Engineer: The target is flagellar protein FliT from Jeotgalibaca: MDERIIRIKEMQKMTANWDGSAAQAQEVISHLKPLVVYLSTMEAVPYSPEEALLLQAIITKQQEMIAVLKVAKAEVATEMRAMNKKEALVKNYLYPRKQPTFVNHHL

The starting minibinder is: STEELERDKKIIAKVLKRAEKNRKAAKKAGDEESGASADLFFKLVKLQNEYINLGIELLEEKLAEKKKRYAKLLAEADSGSSSSSRRRQ

Here is the predicted structure of the unmutated complex.
């Protein structure tokens, strides 16, 4: 029981110290998995009022972090498509596949 | 890594299924204290599951883009090998 509140407090502190970035959100949420697994072994033990407040704060921050991660994922996907398009354009400029028609017209 | 995320997905999916079952059972029984706790835990696990799925979706998108790029490079190398291989000798 004392371990449960201690771990919840530590996790809440990590979420509260989130700087708003996607990178830190990913790091912080990765620490939630061990907590979730731990809590799953004691679902039958109701949370105290203090534990419930801390868990609600963690949930609220996790929702905000996931929203930031969704935006970051969409931006990465857009950048990958843009880079693939630029590579094709540069490649076609540097290594044209067909000879220009000028060669055929002057012969 | 992809293997770690797939392992995590299996673990969290099992926890989520049990958490959902326990949440529904507490609501049916009208046990407010157990229901409030089960609801909090269910919400926490659901968000963790959503995080894992986002990670998997991003990796699948990266792999799909790499496969597209590789297929383009193979087609260009095959075309280039057919038309320009004599120049490189």
């Amino acid at each position: 029981m004392d371990e449960r509140i201690i771990r919840i407090k530590e996790m809440q502190k990590m979420t509260a110290n989130w700087d708003g970035s996607a990178a830190q959100a990913q790091e912080v949420i990765s620490h939630l998995k061990p907590l979730v697994v731990y809590l799953s072994t004691m679902e039958a033990v109701p949370y105290s009022p203090e534990e419930a407040l801390l868990l609600q704060a963690i949930i609220t921050k996790q929702q905000e972090m996931i929203a930031v991660l969704k935006v970051a994922k969409a931006e990465v996907a857009t950048e990958m498509r843009a880079m693939n398009k630029k590579e094709a354009l540069v490649k076609n400029y540097l290594y044209p596949r067909k000879q220009p028609t000028f060669v055929n017209h002057h012969l | 890594s992809t293997e770690e995320l797939e392992r995590d997905k299996k673990i969290i999916a099992k926890v989520l299924k049990r958490a959902e079952k326990n949440r529904k059972a507490a609501k049916k029984a009208g046990d407010e204290e157990s229901g409030a706790s089960a609801d909090l835990f269910f919400k926490l696990v659901k968000l963790q599951n959503e995080y894992i799925n986002l990670g998997i979706e991003l990796l699948e998108e990266k792999l799909a883009e790499k496969k597209k790029r590789y297929a383009k490079l193979l087609a260009e190398a095959d075309s280039g090998s057919s038309s320009s291989s004599r120049r490189r000798q």

Analyst: Every structure and binding outcome here is computed, not measured.

Engineer: Is the first trial, S37Y, L44F and K62F, an upgrade for binding?

Analyst: No, it's a large predicted downgrade. Binder S37 hydrogen-bonds to the backbone of target Y47; tyrosine keeps the packing but loses that bond. Binder F44 reaches further across the target's hydrophobic face, adding L32, L35, L39 and I58, while binder F62 stays on target M80. The lost bond may matter, but the edits aren't separated.

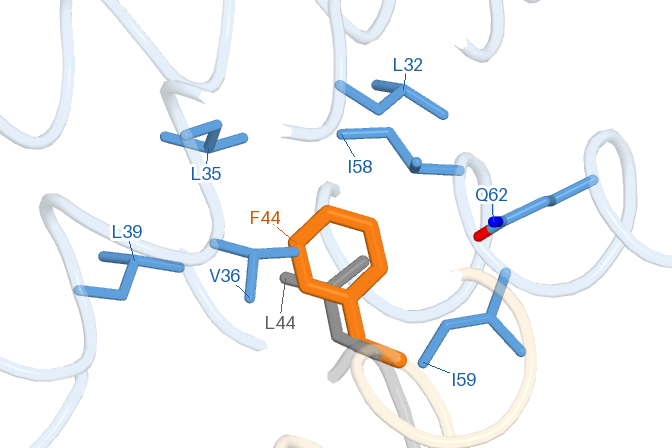
L44F among target L32, V36, L39 and I59, with the old side chain gray, the new one orange and target residues blue. These views use one predicted model apiece and draw its polar contacts as dashes; the description keeps to bonds found in a majority of the models.

Engineer: Is the L40I, F41L and L54F variant predicted to be the better binder?

Analyst: No, predicted comparable. Binder I40 trades target Q56 for L55, binder L41 loses target V36, and binder F54 adds target L69 and K73. All remain hydrophobic, which may explain the tolerance.

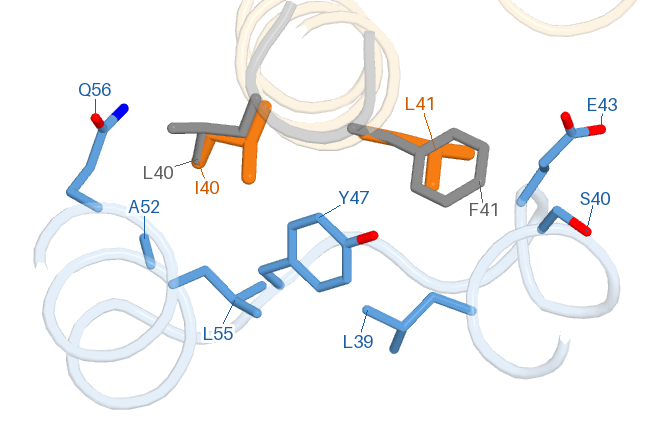
F41L and L40I beside target L39, S40, E43, Y47, A52 and L55.

Engineer: Assess whether I12V, S37K and E76D damage binding.

Analyst: They do; predicted binding suffers badly. Binder V12 still touches target K33, but binder D76 loses the salt bridge to target K91. Binder K37 bonds to the backbone of target M42, E43 and V45 instead of Y47, so these new bonds may be no substitute for serine's.

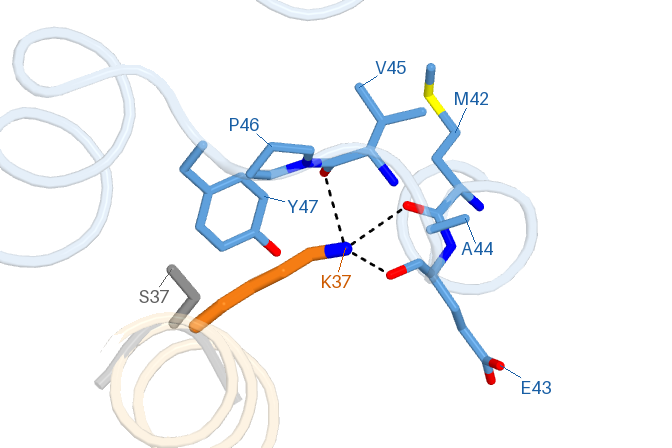
S37K beside target M42, E43, V45, P46 and Y47.

Engineer: Which way do E50K and R69H shift affinity?

Analyst: Neither; predicted affinity is about unchanged. Reversing the charge at binder position 50 removes its salt bridge with target K70. Binder H69 replaces the bridge to target E87 with a hydrogen bond. Neither bridge appears essential.

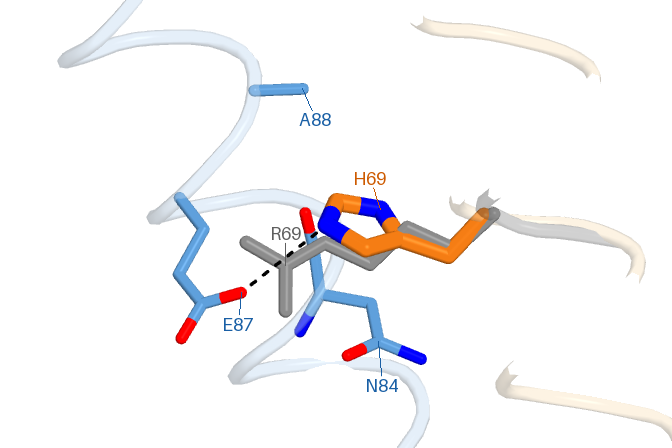
R69H near target N84 and E87, with the old binder overlaid on the new pose.

Engineer: What are D8N, L40P and E65Y likely to do to binding?

Analyst: Diminish it sharply, by prediction. Binder N8 turns a salt bridge with target K33 into a hydrogen bond, and binder Y65 lies against target E79, M80 and M83. Binder P40 keeps target Y47 but loses A52 and Q56. Proline lacks the backbone hydrogen that helices rely on, so it plausibly disturbs the binder's second helix.

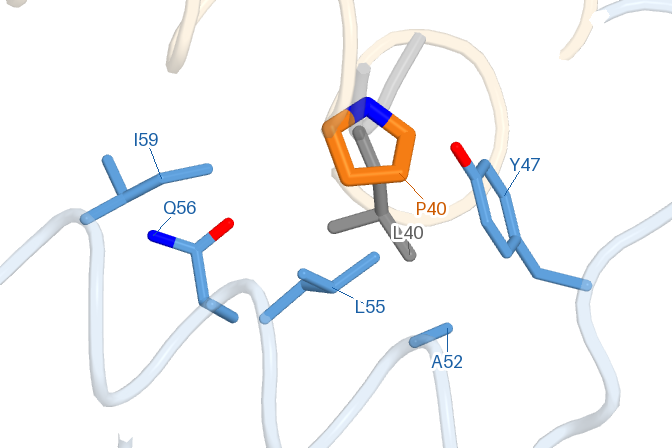
L40P facing target Y47, A52, L55 and Q56.

Engineer: Are A19T and S37L a gain-of-affinity pair?

Analyst: No, they greatly reduce predicted affinity. Binder position 19 has little target contact either way. Binder L37 rests on target Y47, but its side chain cannot hydrogen-bond. Tyrosine, lysine and leucine all lose the same bond and all accompany large drops, implicating binder S37, though it is never changed alone.

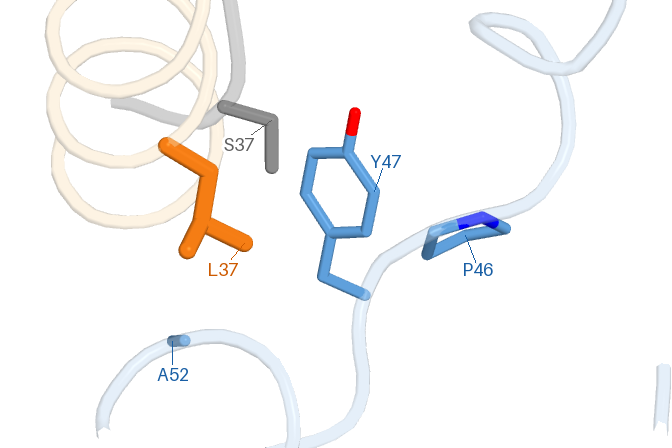
S37L beside target P46, Y47 and A52.

Engineer: Are L44V, K62E and K72E an upgrade over the best design so far, still the starting one?

Analyst: No, a predicted sideways move. The smaller binder V44 lets go of target V36 but retains I59. Binder E62 still meets target M80, and binder K72 had only glancing contacts to lose. A smaller hydrophobic residue seems sufficient at position 44.

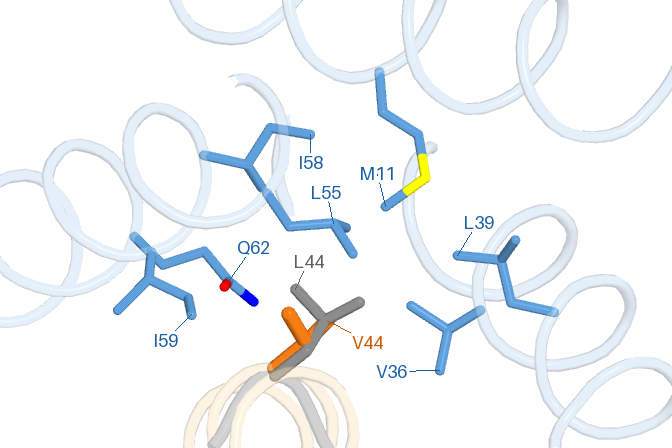
L44V among target V36, I59 and Q62.

Engineer: Is the variant with L40I, E65D and K72E predicted to bind better?

Analyst: No, predicted comparable. Binder I40 again exchanges target Q56 for L55. Although shorter, binder D65 preserves both the packing against target M80 and the hydrogen bond to target N84. Binder E72 makes no lasting contact, so the interface changes little.

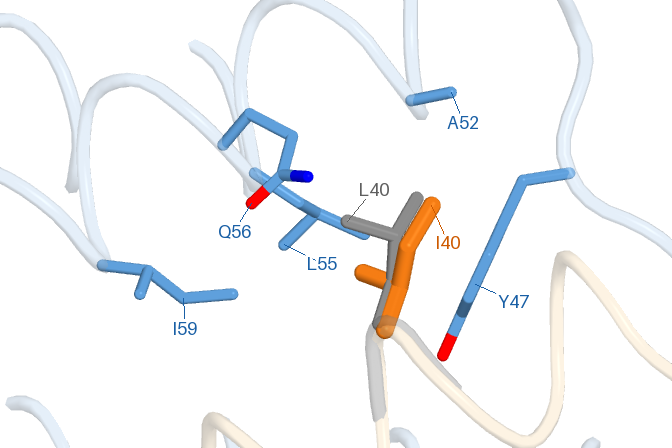
L40I against target Y47, A52, L55 and Q56.

Engineer: Do E76Q and S79D damage binding?

Analyst: They don't; modelled binding is stable. Binder Q76 gives up the salt bridge to target K91, and binder position 79 stays off the target. This end of the second helix seems to contribute little.

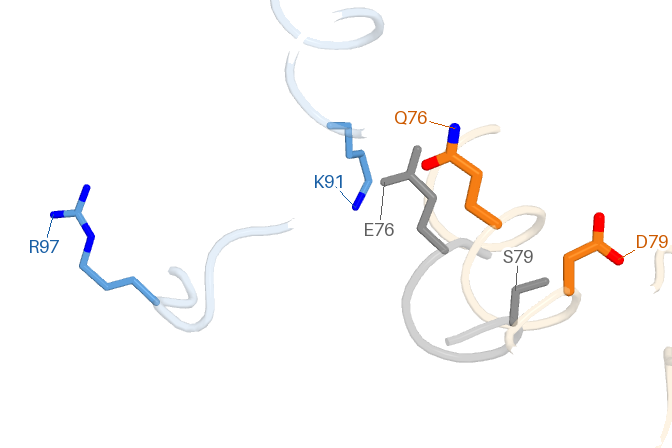
E76Q and S79D with target K91 and R97.

Engineer: Predict the direction in which L47N, E65Y and E76I shift affinity.

Analyst: Neither direction; affinity is expected to hold. Binder N47 sheds packing against target I59 and Q63 but hydrogen-bonds to target Q62. Binder Y65 swaps the bond to target N84 for contact with M83, and binder I76 moves from target K91 to Y95. Gains and losses may cancel.

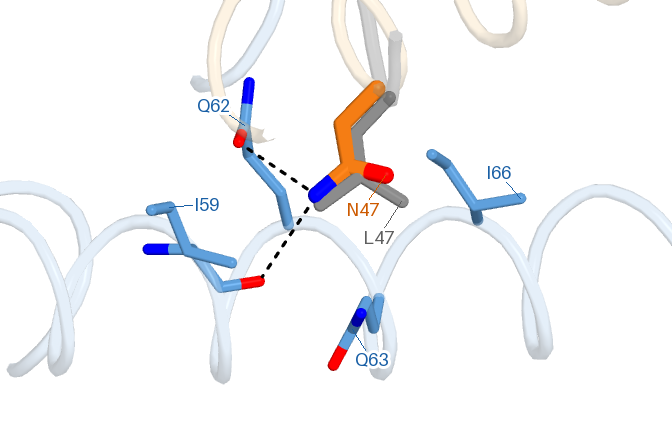
L47N beside target I59, Q62, Q63 and I66.

Engineer: What are I11G, K43E and L44N likely to do?

Analyst: Diminish predicted binding. Binder N44 loses target V36 and puts an amide on a hydrophobic surface. Valine lost that contact too without a drop, so polarity is the likelier problem. Binder G11 may also loosen the first helix, whose V15 leaves target S40. Binder E43 gains a hydrogen bond to target Q63, apparently too little to compensate.

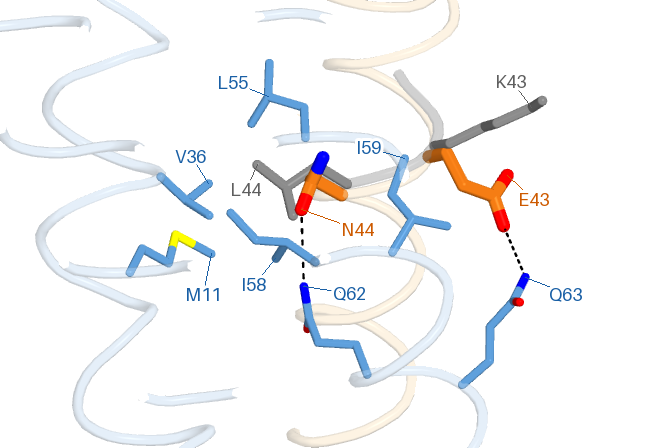
L44N and K43E near target V36, I59, Q62 and Q63.

Engineer: Do L40I, Q48T and R69K bring a gain in affinity?

Analyst: No, computed affinity is about the same. Binder I40 packs as in earlier trials. Binder T48 leaves target L32 and K33 for V36 and a hydrogen bond to Q62, while binder K69 exchanges the target E87 bridge for packing against M83. The pose shifts without evident benefit.

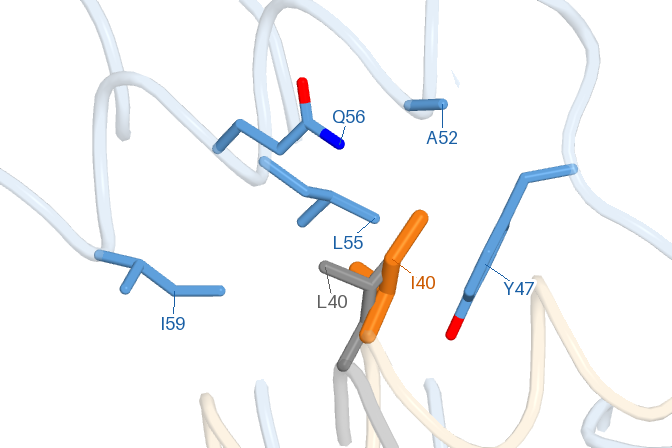
L40I near target Y47, A52, L55 and I59.

Engineer: Are R18K, K62N and E76P an upgrade?

Analyst: No, the prediction is a sideways move, with a shifted pose. Binder K18 and P76 lose the salt bridges to target E43 and K91 respectively, and binder N62 only grazes target M80. These contacts look dispensable.

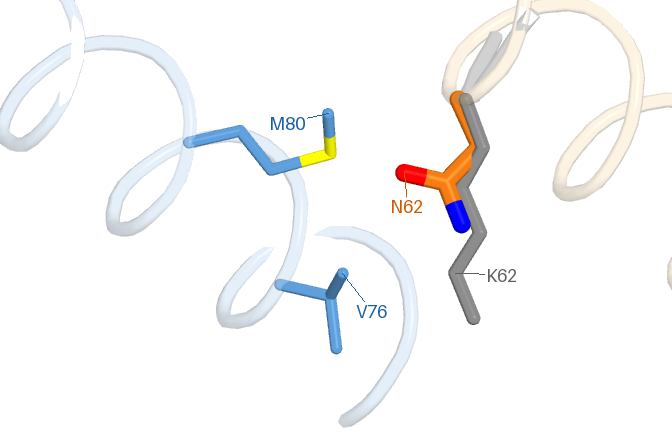
K62N near target V76 and M80.

Engineer: Is the L47N and E61L variant predicted to be the better binder?

Analyst: Yes, predicted better, and both edits carry forward. Binder L61 replaces salt bridges to target K73 and R81 with packing against K73 and V76. Binder N47 keeps target Q62 and I66, and as the pose shifts, the backbone of binder L44 bonds to target Q62. L47N appeared earlier without a gain, suggesting that leucine suits the valine and lysine's carbon chain, but no variant isolates E61L.

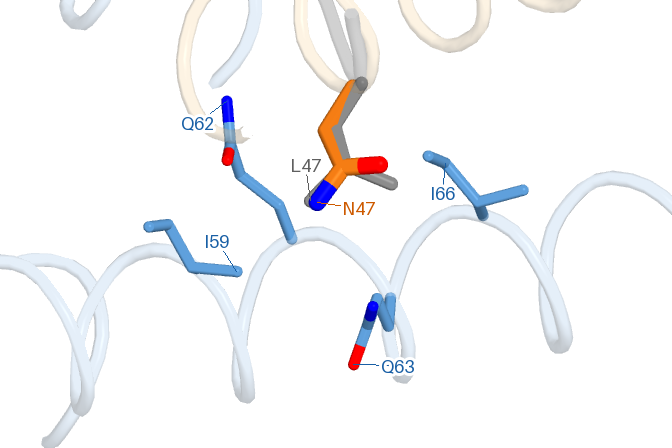
L47N facing target I59, Q62, Q63 and I66.

Engineer: On that new best design so far, assess whether F41S and N47Y damage binding.

Analyst: They do; predicted binding suffers severely and the binder sits differently. Binder F41 spans target V36, L39, S40, E43 and Y47, whereas serine ends up by target L55 and Q56. The binder's new Y47 finds no stable contact. Losing the broad hydrophobic anchor is a plausible cause, though the bulky tyrosine may contribute.

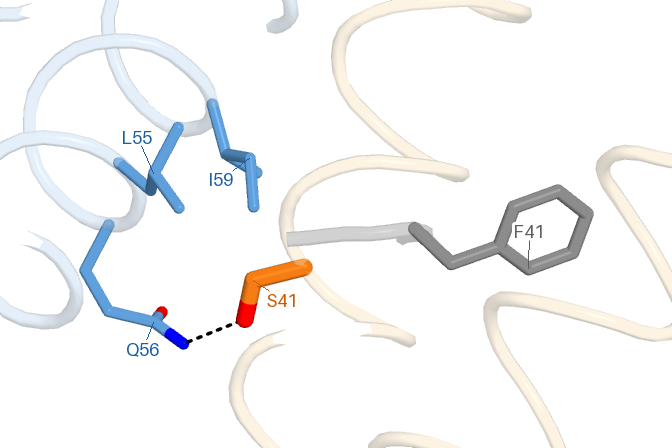
F41S near target L55, Q56 and I59, with the old binder overlaid on the new pose.

Engineer: Which way do L40I, Y51A and G55M shift affinity?

Analyst: Upward; predicted affinity rises, and all three edits are kept. Binder Y51 packs widely and bonds to the backbone of target A25 and I29; alanine retains only packing against target I29 and I66. One helical turn along, binder M55 lays a side chain on target Q26 and I29, where glycine offered a backbone bond to Q26. Binder I40 loses target I59. Since earlier L40I variants were neutral, I suspect the redistribution of bulk between positions 51 and 55, perhaps helped by replacing a helix-weakening glycine.

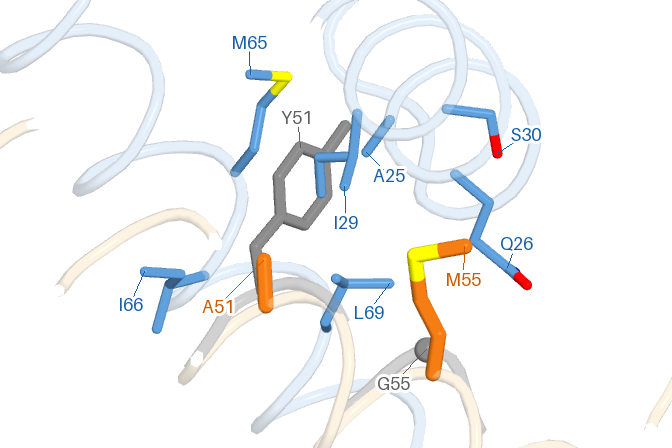
Y51A and G55M among target A25, Q26, I29, I66 and L69.

Engineer: Building on that, what are R18Q and R87L likely to do?

Analyst: Likely nothing, by prediction. Binder R18 now only brushes target S40 and E43, and glutamine stays just as marginal. Binder position 87 lies in a loop with no lasting target contact.

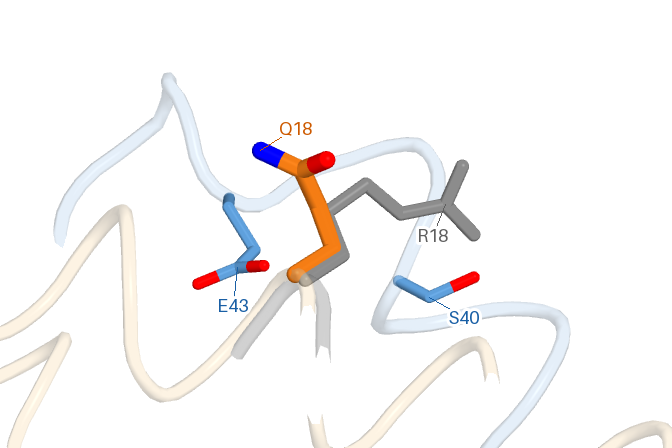
R18Q near target S40 and E43.

Engineer: Are K27I and E65Y gain-of-affinity edits?

Analyst: No, predicted affinity is essentially unchanged. Binder position 27 stays off the target. Binder Y65 removes a negative charge near target E79 and packs against E79, M80 and M83, leaving V76. That looks favorable, so the contacts don't explain the flat result.

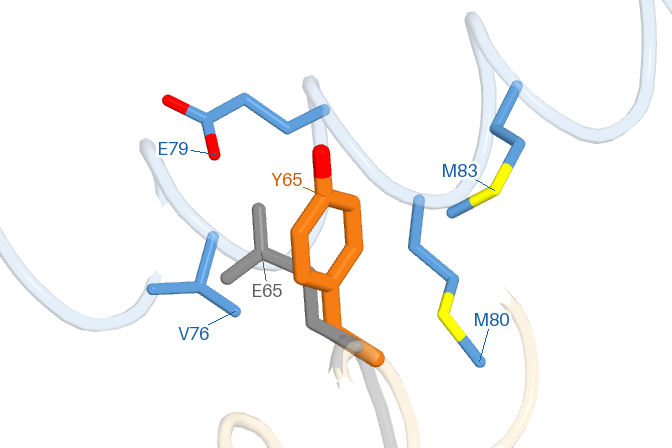
E65Y beside target V76, E79, M80 and M83.

Engineer: Are R18K, Q48T and M55L an upgrade over the best design so far?

Analyst: No, a predicted sideways move. Binder K18 remains peripheral. Binder T48 keeps target V36 and Q62 but loses L32 and the bond to I29's backbone. Binder L55 covers target Q26 and I29 and adds L69, so leucine seems a workable stand-in for methionine.

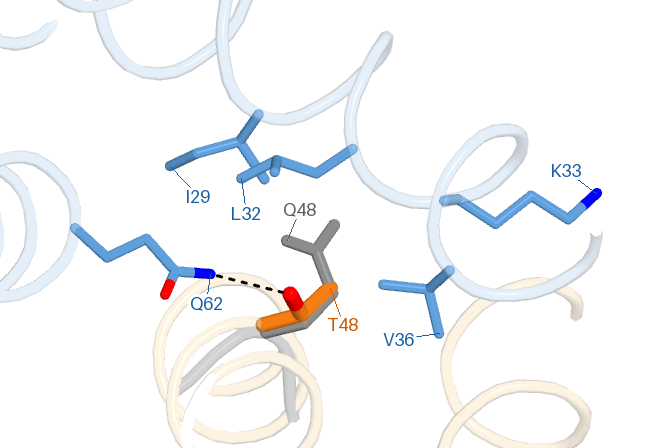
Q48T among target I29, L32, V36 and Q62.

Engineer: Which design is best overall?

Analyst: The one carrying L40I, L47N, Y51A, G55M and E61L, predicted to bind better than the start through a confidently modelled interface: STEELERDKKIIAKVLKRAEKNRKAAKKAGDEESGASADIFFKLVKNQNEAINLMIELLELKLAEKKKRYAKLLAEADSGSSSSSRRRQ

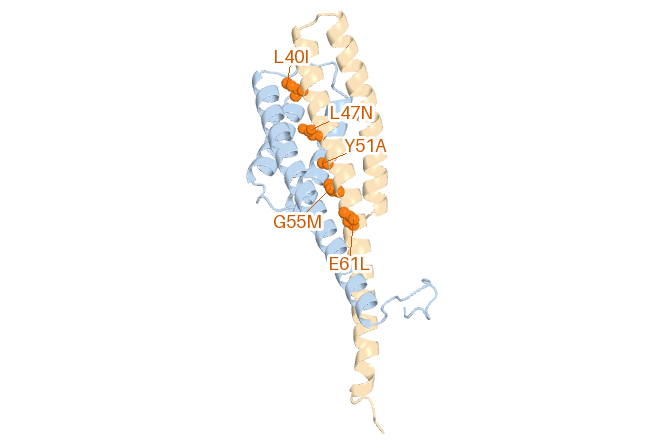
The final complex, with the target pale blue, the binder pale orange and side chains that differ from the start as orange spheres.

Engineer: What does this target want from a binder?

Analyst: With the caution that the edits came in groups, the predictions favor an interface carried mainly by the binder's second helix. They favor binder S37 bonding to the backbone of target Y47, and hydrophobic residues at binder positions 40, 41 and 44 covering target V36, L39, Y47, L55 and I59. Binder N47 and Q48 supply polar partners for target Q62. Further along, they favor a small residue at binder position 51 paired with methionine or leucine at 55, over target I29, and binder L61 against target K73.

The salt bridges from binder positions 18, 50, 69 and 76 appear optional. The predictions argue against bulky replacements for binder S37, proline at 40, small polar residues at 41 or 44, and possibly tyrosine at 47 or glycine at 11.